# Shaping an antibody interface with a green algal glutaredoxin domain

The target was a glutaredoxin domain-containing protein from Chlorophyta. Its site combined the end of a helix and the following loop with the alanine-rich C-terminus, presenting small side chains and exposed backbone bordered by charged residues. All structures and binding effects described here were computed, not measured.

Target sequence: MSASCAAVVRRSVQSCRAAPAPLRARAAARGVSTRSSVRVRAAGGDLKAEIKERNAANPVVVYSKTYCPFCTRVKSLLQEMGVKPIVIELDVIPDGDTVQATLAGVSGMRTVPQVFIGGELVGGCDDTVAAKTSGRLEGLLAAAGAI

Starting antibody Fv: VH: EVQLQQSGAELVKPGASVKLSCTASGFTFDVPITHWVKQRPEQGLEWIGRINLQNGIIKYDPKFQGKATITADTSSNTAYLQLSSLTSEDTAVYYCARAPNMLYWGQGTTLTVSS VL: DIVLTQSQKFMSTSVGDRVSVTCKASQNIGSFLAWYQQKPGQSPKALIYSASDRFSGVPDRFTGSGSGTDFTLTISNVQSEDLAEYFCQQNYSAVNTFGGGTKLEIK

Modelled complex:
């Protein structure tokens, strides 16, 4: 069960730096419900509050990209523990670059994956594996009601 | 719009049991955690317990073990609170709340236990 | 059980003032603390989660601060509609607890 985020993959770090997949190459079938927000609120202001609220309203939130092997590893680790996180695939949603940039103001991280449990940042892939190894991950998941 | 709709007020006799309900709607994604909270007249809030509707895991405050039974029906997105062996101390308003951080609250259900 | 102590049961203030409601945890709970407002005859309403994050729609005169064991809800420029009881609550533990509440009276 122990998963190393460095195993097998050619990524050099615990995170995936996006070469952004063109949104049009990944156009989800659904017209993404952009809010047509014409707000010019501070670029991260409304979105920053939405991100924080989503993270706090759900036991587990993972910010991810579909092509990132570290993101896949984190999602698999959580699945093996019986957890069904809310997953935000930043390369699929139409404002993903804006979401990721705003998320960096929330978390201090510019890369994926980013794992939040009970509204608190655990970190990326290596951080999540380390939390699993130390037993902290189970405690956070139980307190948030995920297990 | 997120709504937590609770069942109507109850007037019951000591020794009876009652089952209260809380139905959620309007969430744009699943928020499976439902908490139950008790508030006696002119008193503070007491956490009773919670249920995760997706996996069925329940936690209670030890003070409510044996008094409260929390259940759910995932198909209707409804959580239930059953209170048994009712006494006057169970007279209270009972709230449900959703999310690990109780961001969304129901309107409350008043339970009156009276001979 | 993690005990949350709100040492002031009652506080009195005037419109325009600044007031601070305190909450002390019996152990380090990090930032896993929320604040709720309950106006007479109403359900509790979330104000602050994660110690300092304002829930949507809450006026910016409500500010949460602190971490670990000592937490504060500060209400600046108090308004008459702030007449309410204020509760802290922790979700650090799977068994949640509330503080005893602080009733704010507006002169």
């Amino acid at each position: 069960m122990s998963a190393s985020c460095a195993a097998v993959v050619r990524r050099s770090v615990q995170s995936c730096r996006a070469a952004p997949a063109p949104l049009r190459a990944r156009a989800a079938a659904r017209g993404v419900s952009t809010r047509s927000s014409v707000r010019v609120r501070a670029a991260g202001g409304d979105l920053k509050a939405e991100i924080k609220e989503r993270n706090a309203a759900n036991p587990v939130v993972v910010y991810s990209k579909t092509y990132c092997p570290f993101c896949t590893r984190v999602k698999s680790l959580l699945q093996e523990m019986g957890v069904k996180p809310i997953v935000i695939e930043l390369d699929v949603i139409p404002d993903g670059d804006t979401v990721q940039a705003t998320l960096a103001g929330v978390s201090g991280m510019r890369t994926v994956p980013q794992v939040f449990i009970g509204g608190e940042l655990v970190g990326g892939c290596d951080d999540t594996v380390a939390a699993k190894t130390s037993g902290r991950l189970e405690g956070l998941l139980a307190a948030a009601g995920a297990i | 719009e997120v709504q937590l709709q609770q069942s109507g007020a109850e007037l019951v006799k000591p020794g009876a049991s009652v089952k209260l309900s809380c139905t959620a709607s309007g969430f744009t994604f699943d928020v499976p955690i439902t908490h139950w909270v008790k508030q006696r007249p002119e008193q503070g809030l007491e956490w009773i317990g919670r249920i995760n509707l997706q996996n069925g895991i329940i936690k209670y405050d030890p003070k409510f073990q044996g008094k409260a039974t929390i259940t759910a029906d995932t198909s209707s997105n409804t959580a239930y609170l059953q209170l048994s062996s009712l006494t006057s101390e169970d007279t209270a308003v009972y709230y449900c709340a959703r999310a690990p951080n109780m961001l969304y609250w129901g309107q409350g259900t008043t339970l009156t236990v009276s001979s | 059980d993690i005990v949350l102590t709100q040492s002031q049961k009652f506080m009195s203030t005037s419109v325009g003032d600044r007031v601070s409601v305190t909450c002390k945890a019996s152990q380090n709970i990090g930032s896993f603390l929320a604040w709720y407002q309950q106006k007479p005859g109403q359900s509790p309403k979330a104000l602050i989660y994660s110690a300092s994050d304002r829930f949507s729609g809450v006026p910016d005169r409500f500010t949460g601060s602190g971490s670990g064991t000592d937490f504060t809800l500060t209400i600046s420029n108090v308004q008459s509609e702030d007449l309410a009881e204020y509760f802290c609550q922790q979700n650090y533990s799977a068994v949640n607890t509330f503080g005893g509440g602080t009733k704010l009276e507006i002169k």

Numbering is sequential along each chain. Antibody residues are marked heavy or light, and unmarked residues belong to the target. Each design was made from, and compared with, the best so far, called the incumbent.

In the starting model, heavy CDR-H3 lay against target Ala56 to Pro59, with CDR-H1 alongside, while CDR-H2 hydrogen-bonded to the backbone of the target's C-terminus. The light chain met target Lys52, Glu53, Ala56, Glu120 and Leu140.

## The helix flank, adjoining loop and C-terminus

The first design combined heavy Y104V with light S56H/N91M. All the original residues were peripheral: heavy Tyr104 grazed target Glu53 and Ala57, light Ser56 grazed Glu53, and light Asn91 just reached Ala143. Predicted affinity fell. Neither the valine nor the histidine held a steady contact, and the methionine remained marginal. Light Ala94 settled against Ala142, but light Phe55 left Glu53, suggesting that poorer coverage of the helix flank contributed.

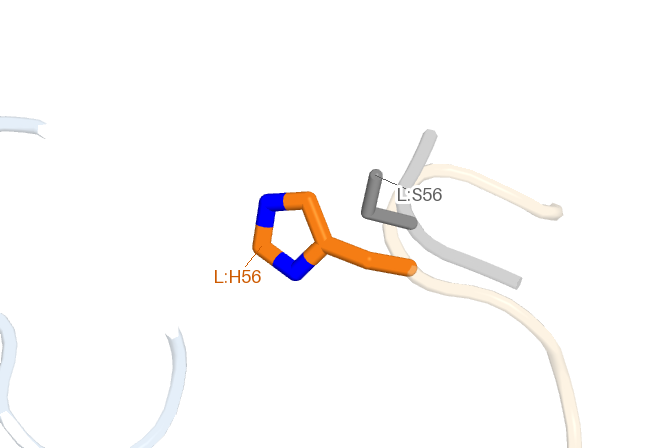
Light S56H, with the old binder laid onto the new pose, the old side chain in gray and the new in orange; target residues, blue in other close-ups, are too distant to appear. The close-ups each come from a single predicted structure, whose polar contacts are dashed; some don't hold up in repeat predictions, and the text doesn't count them.

Heavy N55R altered an asparagine that hydrogen-bonded to the backbone of target Ala146. This single edit lowered predicted affinity. Arginine kept that bond and also reached the backbone of Gly82, so the contacts did not explain the loss. Holding a long, flexible side chain in place may have cost more than the added bond returned.

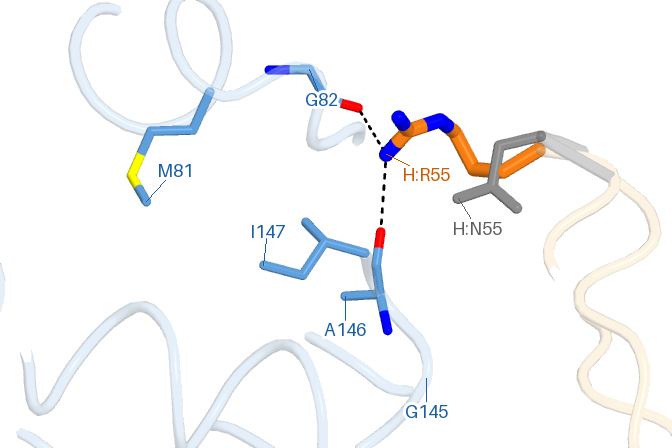
Heavy N55R beside target Met81, Gly82 and Gly145 to Ile147.

In heavy F29G/D30Q/I33V, the edits replaced a phenylalanine resting on target Asn58, an aspartate skimming the same residue, and an isoleucine lying against Pro59 and Gly145. Predicted affinity fell steeply, and the antibody could not be placed reliably. Loss of nonpolar bulk from CDR-H1 was a plausible cause, although no edit was tested alone.

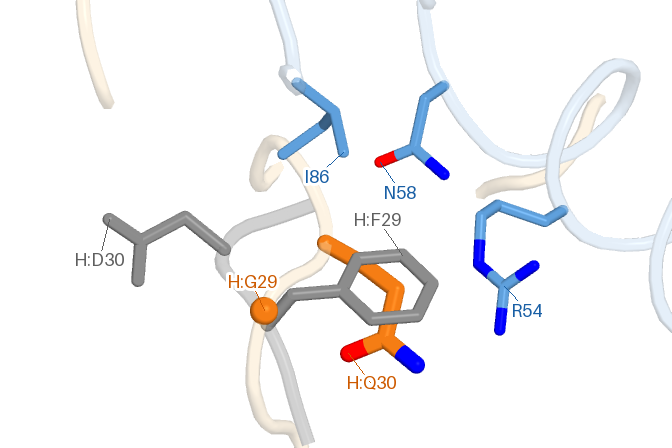
Heavy F29G/D30Q, laid onto the earlier design's pose, with target Arg54, Asn58 and Ile86.

## CDR-H3 and the surrounding rim

Heavy L103M was paired with light F32L/A94P. Heavy Leu103 had covered target Ala56 and Ala57, light Phe32 had rested on Glu120 and Leu140, and light Ala94 had brushed Ala142 and Ala143. The result was a fall in predicted affinity. Methionine extended to Glu53 and proline sat more closely against Ala142 and Ala143, but the new leucine missed Leu140. Heavy Asn101 also lost its bond to Ala56, and light Phe55 left Glu53. These losses apparently outweighed the added packing.

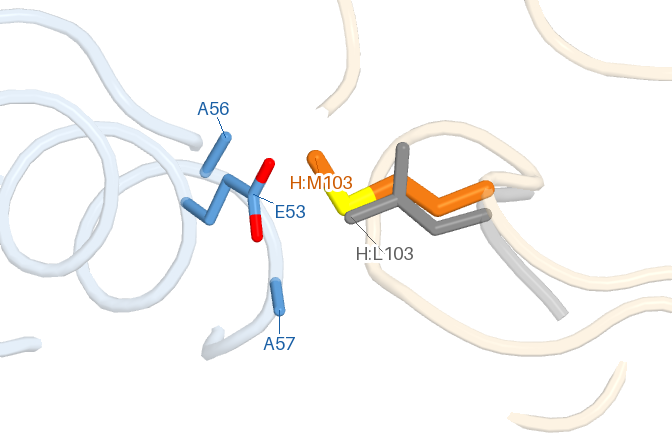
Heavy L103M against target Glu53, Ala56 and Ala57.

The next design carried heavy A99G/N101Q and light G30E. Heavy Ala99 had sat against target Ala57 and heavy Asn101 had bonded to the Ala56 backbone, while light Gly30 had no stable partner. Predicted affinity rose sharply, and this design became the incumbent. Light Glu30 formed a salt bridge with Arg136, the longer amide of heavy Gln101 bonded to the Gly118 backbone, and heavy Gly99 only grazed Ala57. Elsewhere, heavy Pro100 gained contact with Gly118 and light Ser56 bonded to Glu53. Charge pairing and a resettled CDR-H3 may both have helped, but their shares could not be separated.

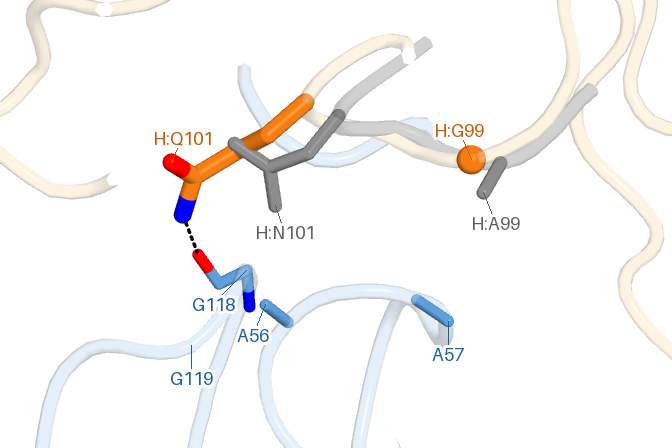
Heavy A99G/N101Q with target Ala56, Ala57, Gly118 and Gly119.

Heavy N55F and light E30W/F32N then changed the residues that, respectively, bonded to target Ala146, paired with Arg136, and covered Glu120 and Leu140. A large fall in predicted affinity followed, with no trustworthy model of the complex. A phenylalanine side chain cannot replace an amide's hydrogen bond, tryptophan lacks a negative charge, and asparagine offers little nonpolar surface, so any of the edits could have contributed.

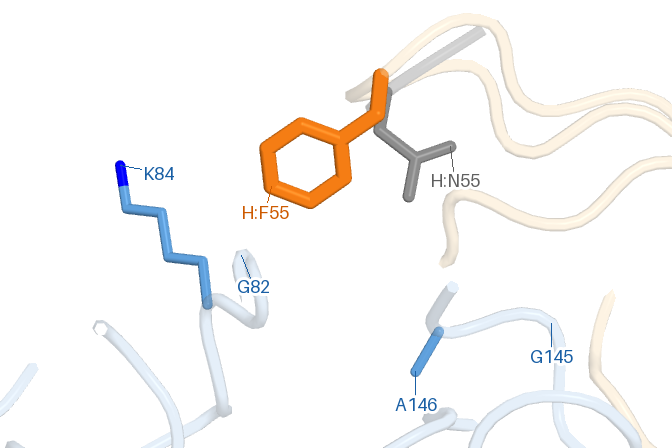
Heavy N55F with target Gly82, Lys84, Gly145 and Ala146.

Another design joined heavy I33T/Q101M to light S31R. In the incumbent, heavy Ile33 lay against target Pro59 and Gly145, heavy Gln101 bonded to Gly118, and light Ser31 just reached Glu120. Predicted affinity dropped markedly. Although arginine made a salt bridge with Glu120 and methionine met Ala56, threonine made only glancing contacts and the Gly118 bond disappeared. Heavy Arg50 also lost Ala143, heavy Pro100 lost Gly118, and light Ser56 lost its bond to Glu53. A new charge pair seemingly could not offset a loosened centre.

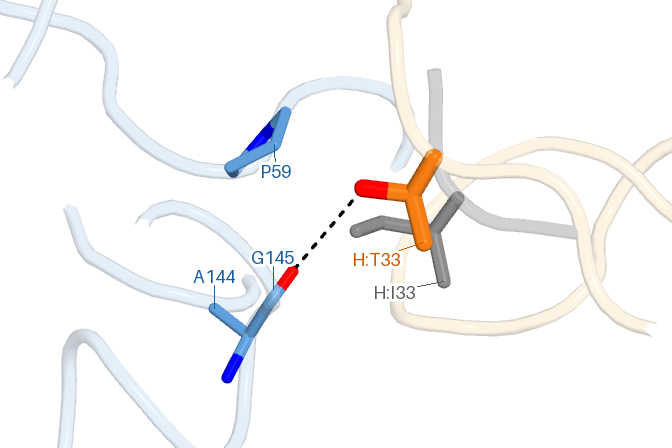
Heavy I33T near target Pro59, Ala144 and Gly145.

Heavy D30N accompanied light Y49G/S56T. Heavy Asp30 had skimmed target Asn58 and Ile86, the framework residue light Tyr49 had covered Lys52 and Ala56, and light Ser56 had bonded to Glu53. Here predicted affinity fell. The asparagine stayed marginal, threonine met Ala49 instead, and glycine made no lasting contact. Several CDR-H3 residues gained packing on the helix, but light Asp53 lost its salt bridge to Lys52 and light Phe55 left Glu53. Removing the tyrosine ring may have left this flank poorly supported.

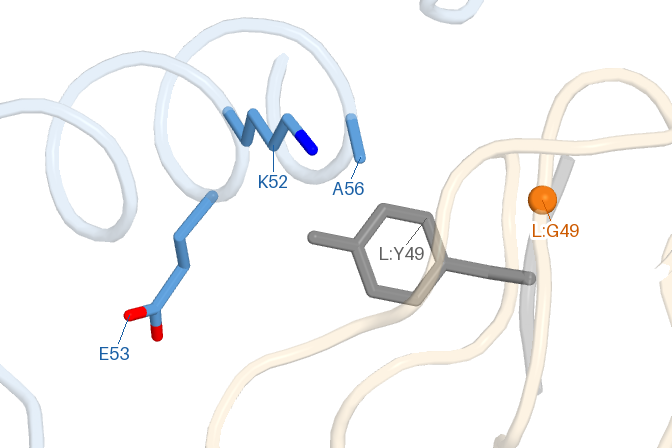
Light Y49G opposite target Lys52, Glu53 and Ala56.

## The central patch around target Pro59

Heavy P100T edited a proline that touched target Ala57, Asn58, Pro59, Gly118 and Ala144. Predicted affinity rose, and the edit was carried forward in the new incumbent. Threonine retained the packing against Asn58, Pro59 and Ala144 while bonding to the Ala57 backbone through both its own backbone and its hydroxyl. Neighbouring heavy Gln101 gained packing and a backbone-to-backbone bond with Ala56. Proline has no backbone NH, so supplying that donor on a compact residue probably let the loop pair with exposed carbonyls at the helix end.

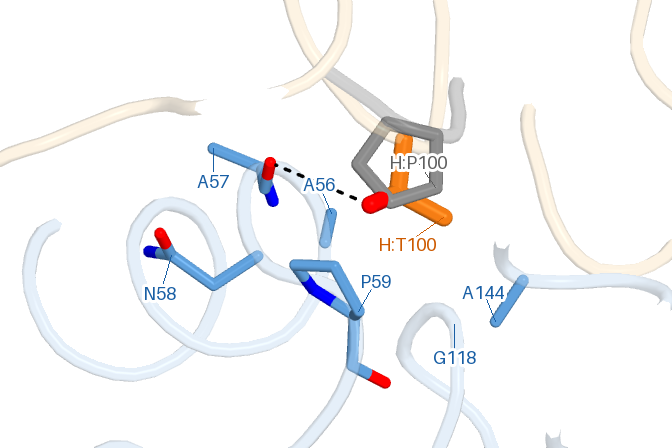
Heavy P100T among target Ala56 to Pro59, Gly118 and Ala144.

Heavy I33F/L103F came with light R54I. Heavy Ile33 had contacted target Pro59 and Gly145, heavy Leu103 had covered Ala56 and Ala57, and light Arg54 had no regular partner. The design fell far below the incumbent in predicted affinity. Heavy Phe33 kept its neighbours and added Ala144, but heavy Phe103 moved to Glu53, and light Ile54 merely brushed Lys52. Heavy Phe29 and heavy Thr100 both left Asn58, and heavy Asn55 lost its bond to Ala146. The larger rings may have disturbed a close fit.

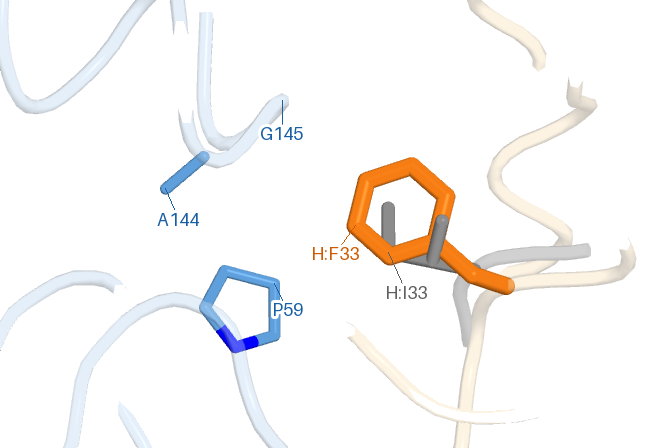
Heavy I33F against target Pro59, Ala144 and Gly145.

With heavy P32R/N52T and light S50F, the edits replaced a proline lying on target Pro59, an asparagine bonded to the Gly145 backbone, and a serine bonded to Glu120. Predicted affinity declined. Threonine preserved the Gly145 bond, but arginine found no steady partner, phenylalanine offered Glu120 only packing, and light Asp53 parted from Lys52. Both the uncovering of Pro59 and the lost polar contacts were plausible causes.

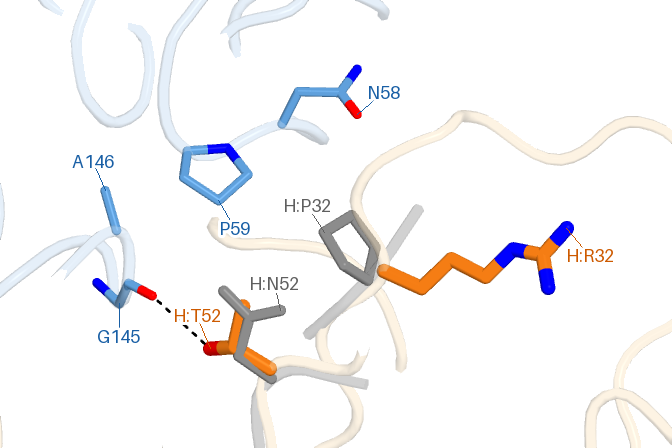
Heavy P32R/N52T with target Asn58, Pro59, Gly145 and Ala146.

Heavy T100Y replaced the threonine that bonded to target Ala57 and fitted against Asn58, Pro59 and Ala144. The edit brought a fall in predicted affinity. Tyrosine kept the backbone-to-backbone bond and touched Gly118 and Ala144, but lost the side-chain bond and the packing on Asn58 and Pro59. Light Asp53 again left Lys52. A backbone NH thus seemed only part of threonine's advantage, with small size and a nearby hydroxyl likely mattering too.

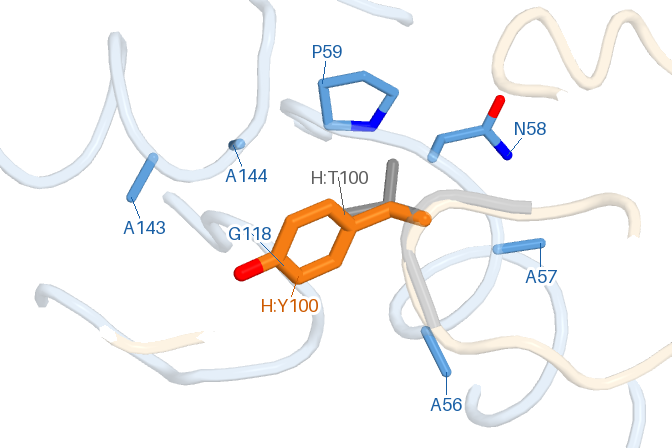
Heavy T100Y among target Ala56 to Pro59, Gly118, Ala143 and Ala144.

## Aromatic residues along the helix

Heavy F29W enlarged a ring that lay against target Arg54 and Asn58 in the incumbent. Predicted affinity was essentially unchanged. Tryptophan retained only the Arg54 contact, suggesting that this position could accommodate either aromatic side chain.

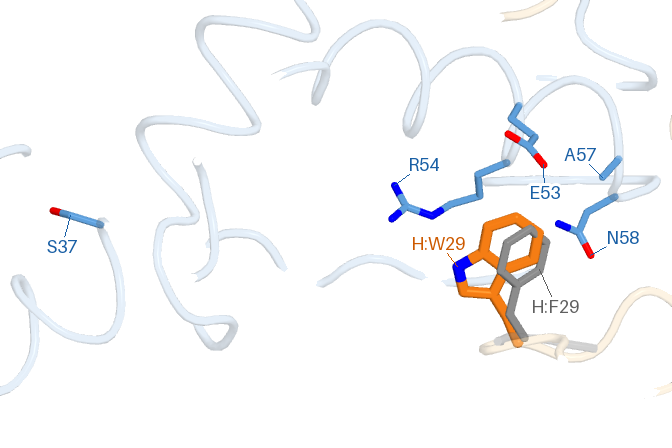
Heavy F29W near target Ser37, Glu53, Arg54, Ala57 and Asn58.

Light Y49L/R54Q/F55V replaced the tyrosine covering target Lys52 and Ala56, together with residues that by then had no persistent contact. Predicted affinity held about level. Leucine grazed Ala56, the glutamine backbone bonded to Lys52, and valine remained unengaged. Heavy Tyr104 gained packing on Glu53, whereas heavy Thr100 left Asn58 and light Asp53 lost its salt bridge. The gains may have balanced the losses, and neither the tyrosine nor that bridge appeared indispensable.

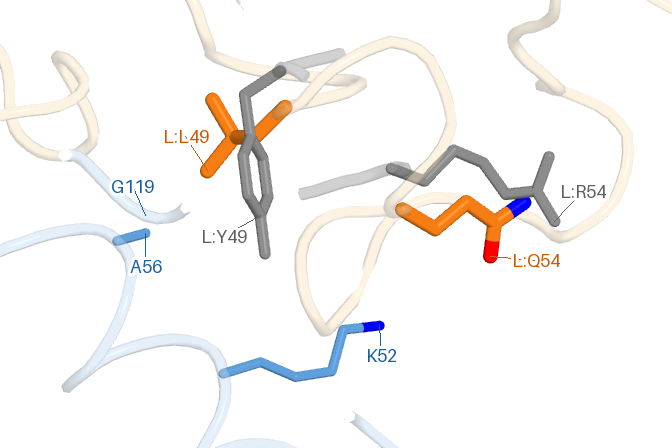
Light Y49L/R54Q with target Lys52, Ala56 and Gly119.

## The interface as a whole

The best design carried heavy A99G/P100T/N101Q and light G30E, and its predicted affinity was far above that of the starting antibody, with a confidently modelled interface.

Final sequence: VH: EVQLQQSGAELVKPGASVKLSCTASGFTFDVPITHWVKQRPEQGLEWIGRINLQNGIIKYDPKFQGKATITADTSSNTAYLQLSSLTSEDTAVYYCARGTQMLYWGQGTTLTVSS VL: DIVLTQSQKFMSTSVGDRVSVTCKASQNIESFLAWYQQKPGQSPKALIYSASDRFSGVPDRFTGSGSGTDFTLTISNVQSEDLAEYFCQQNYSAVNTFGGGTKLEIK

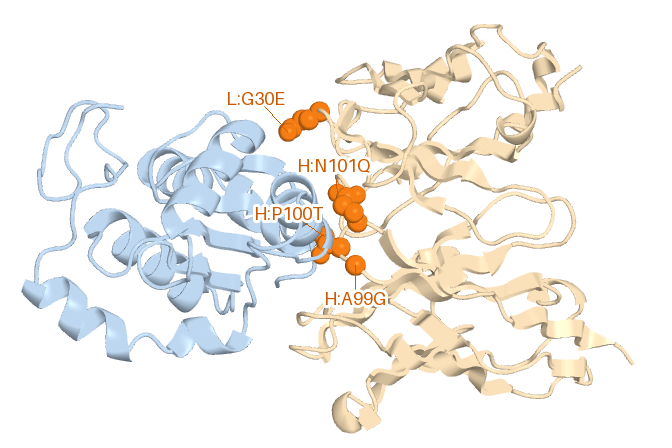
The whole final complex, with the target pale blue, the antibody pale orange and side chains that differ from the start shown as orange spheres.

The predictions favored a binder that read the target's exposed backbone with closely fitting polar residues. The clearest case was heavy position 100, where threonine bonded to target Ala57 and outperformed proline and tyrosine in single edits. Heavy Gly99, heavy Gln101 reaching Gly118, and acidic light Glu30 facing Arg136 were favored as a group. Heavy Arg50, Asn52 and Asn55 held the target's C-terminal backbone, with asparagine preferred to arginine at heavy position 55.

Around these bonds, the models favored moderately sized nonpolar residues, namely heavy Pro32 and Ile33 over target Pro59 and heavy Leu103 over target Ala56 and Ala57, along with aromatic rings at heavy position 29 and light position 32. Those preferences rested mostly on combined edits and were less certain. The light-chain flank near target Lys52 tolerated some exchange of contacts. The predictions argued against crowding the centre with large rings, stripping packing residues such as heavy Phe29 or light Tyr49 to glycine, and trading central backbone bonds for extra contacts at the rim.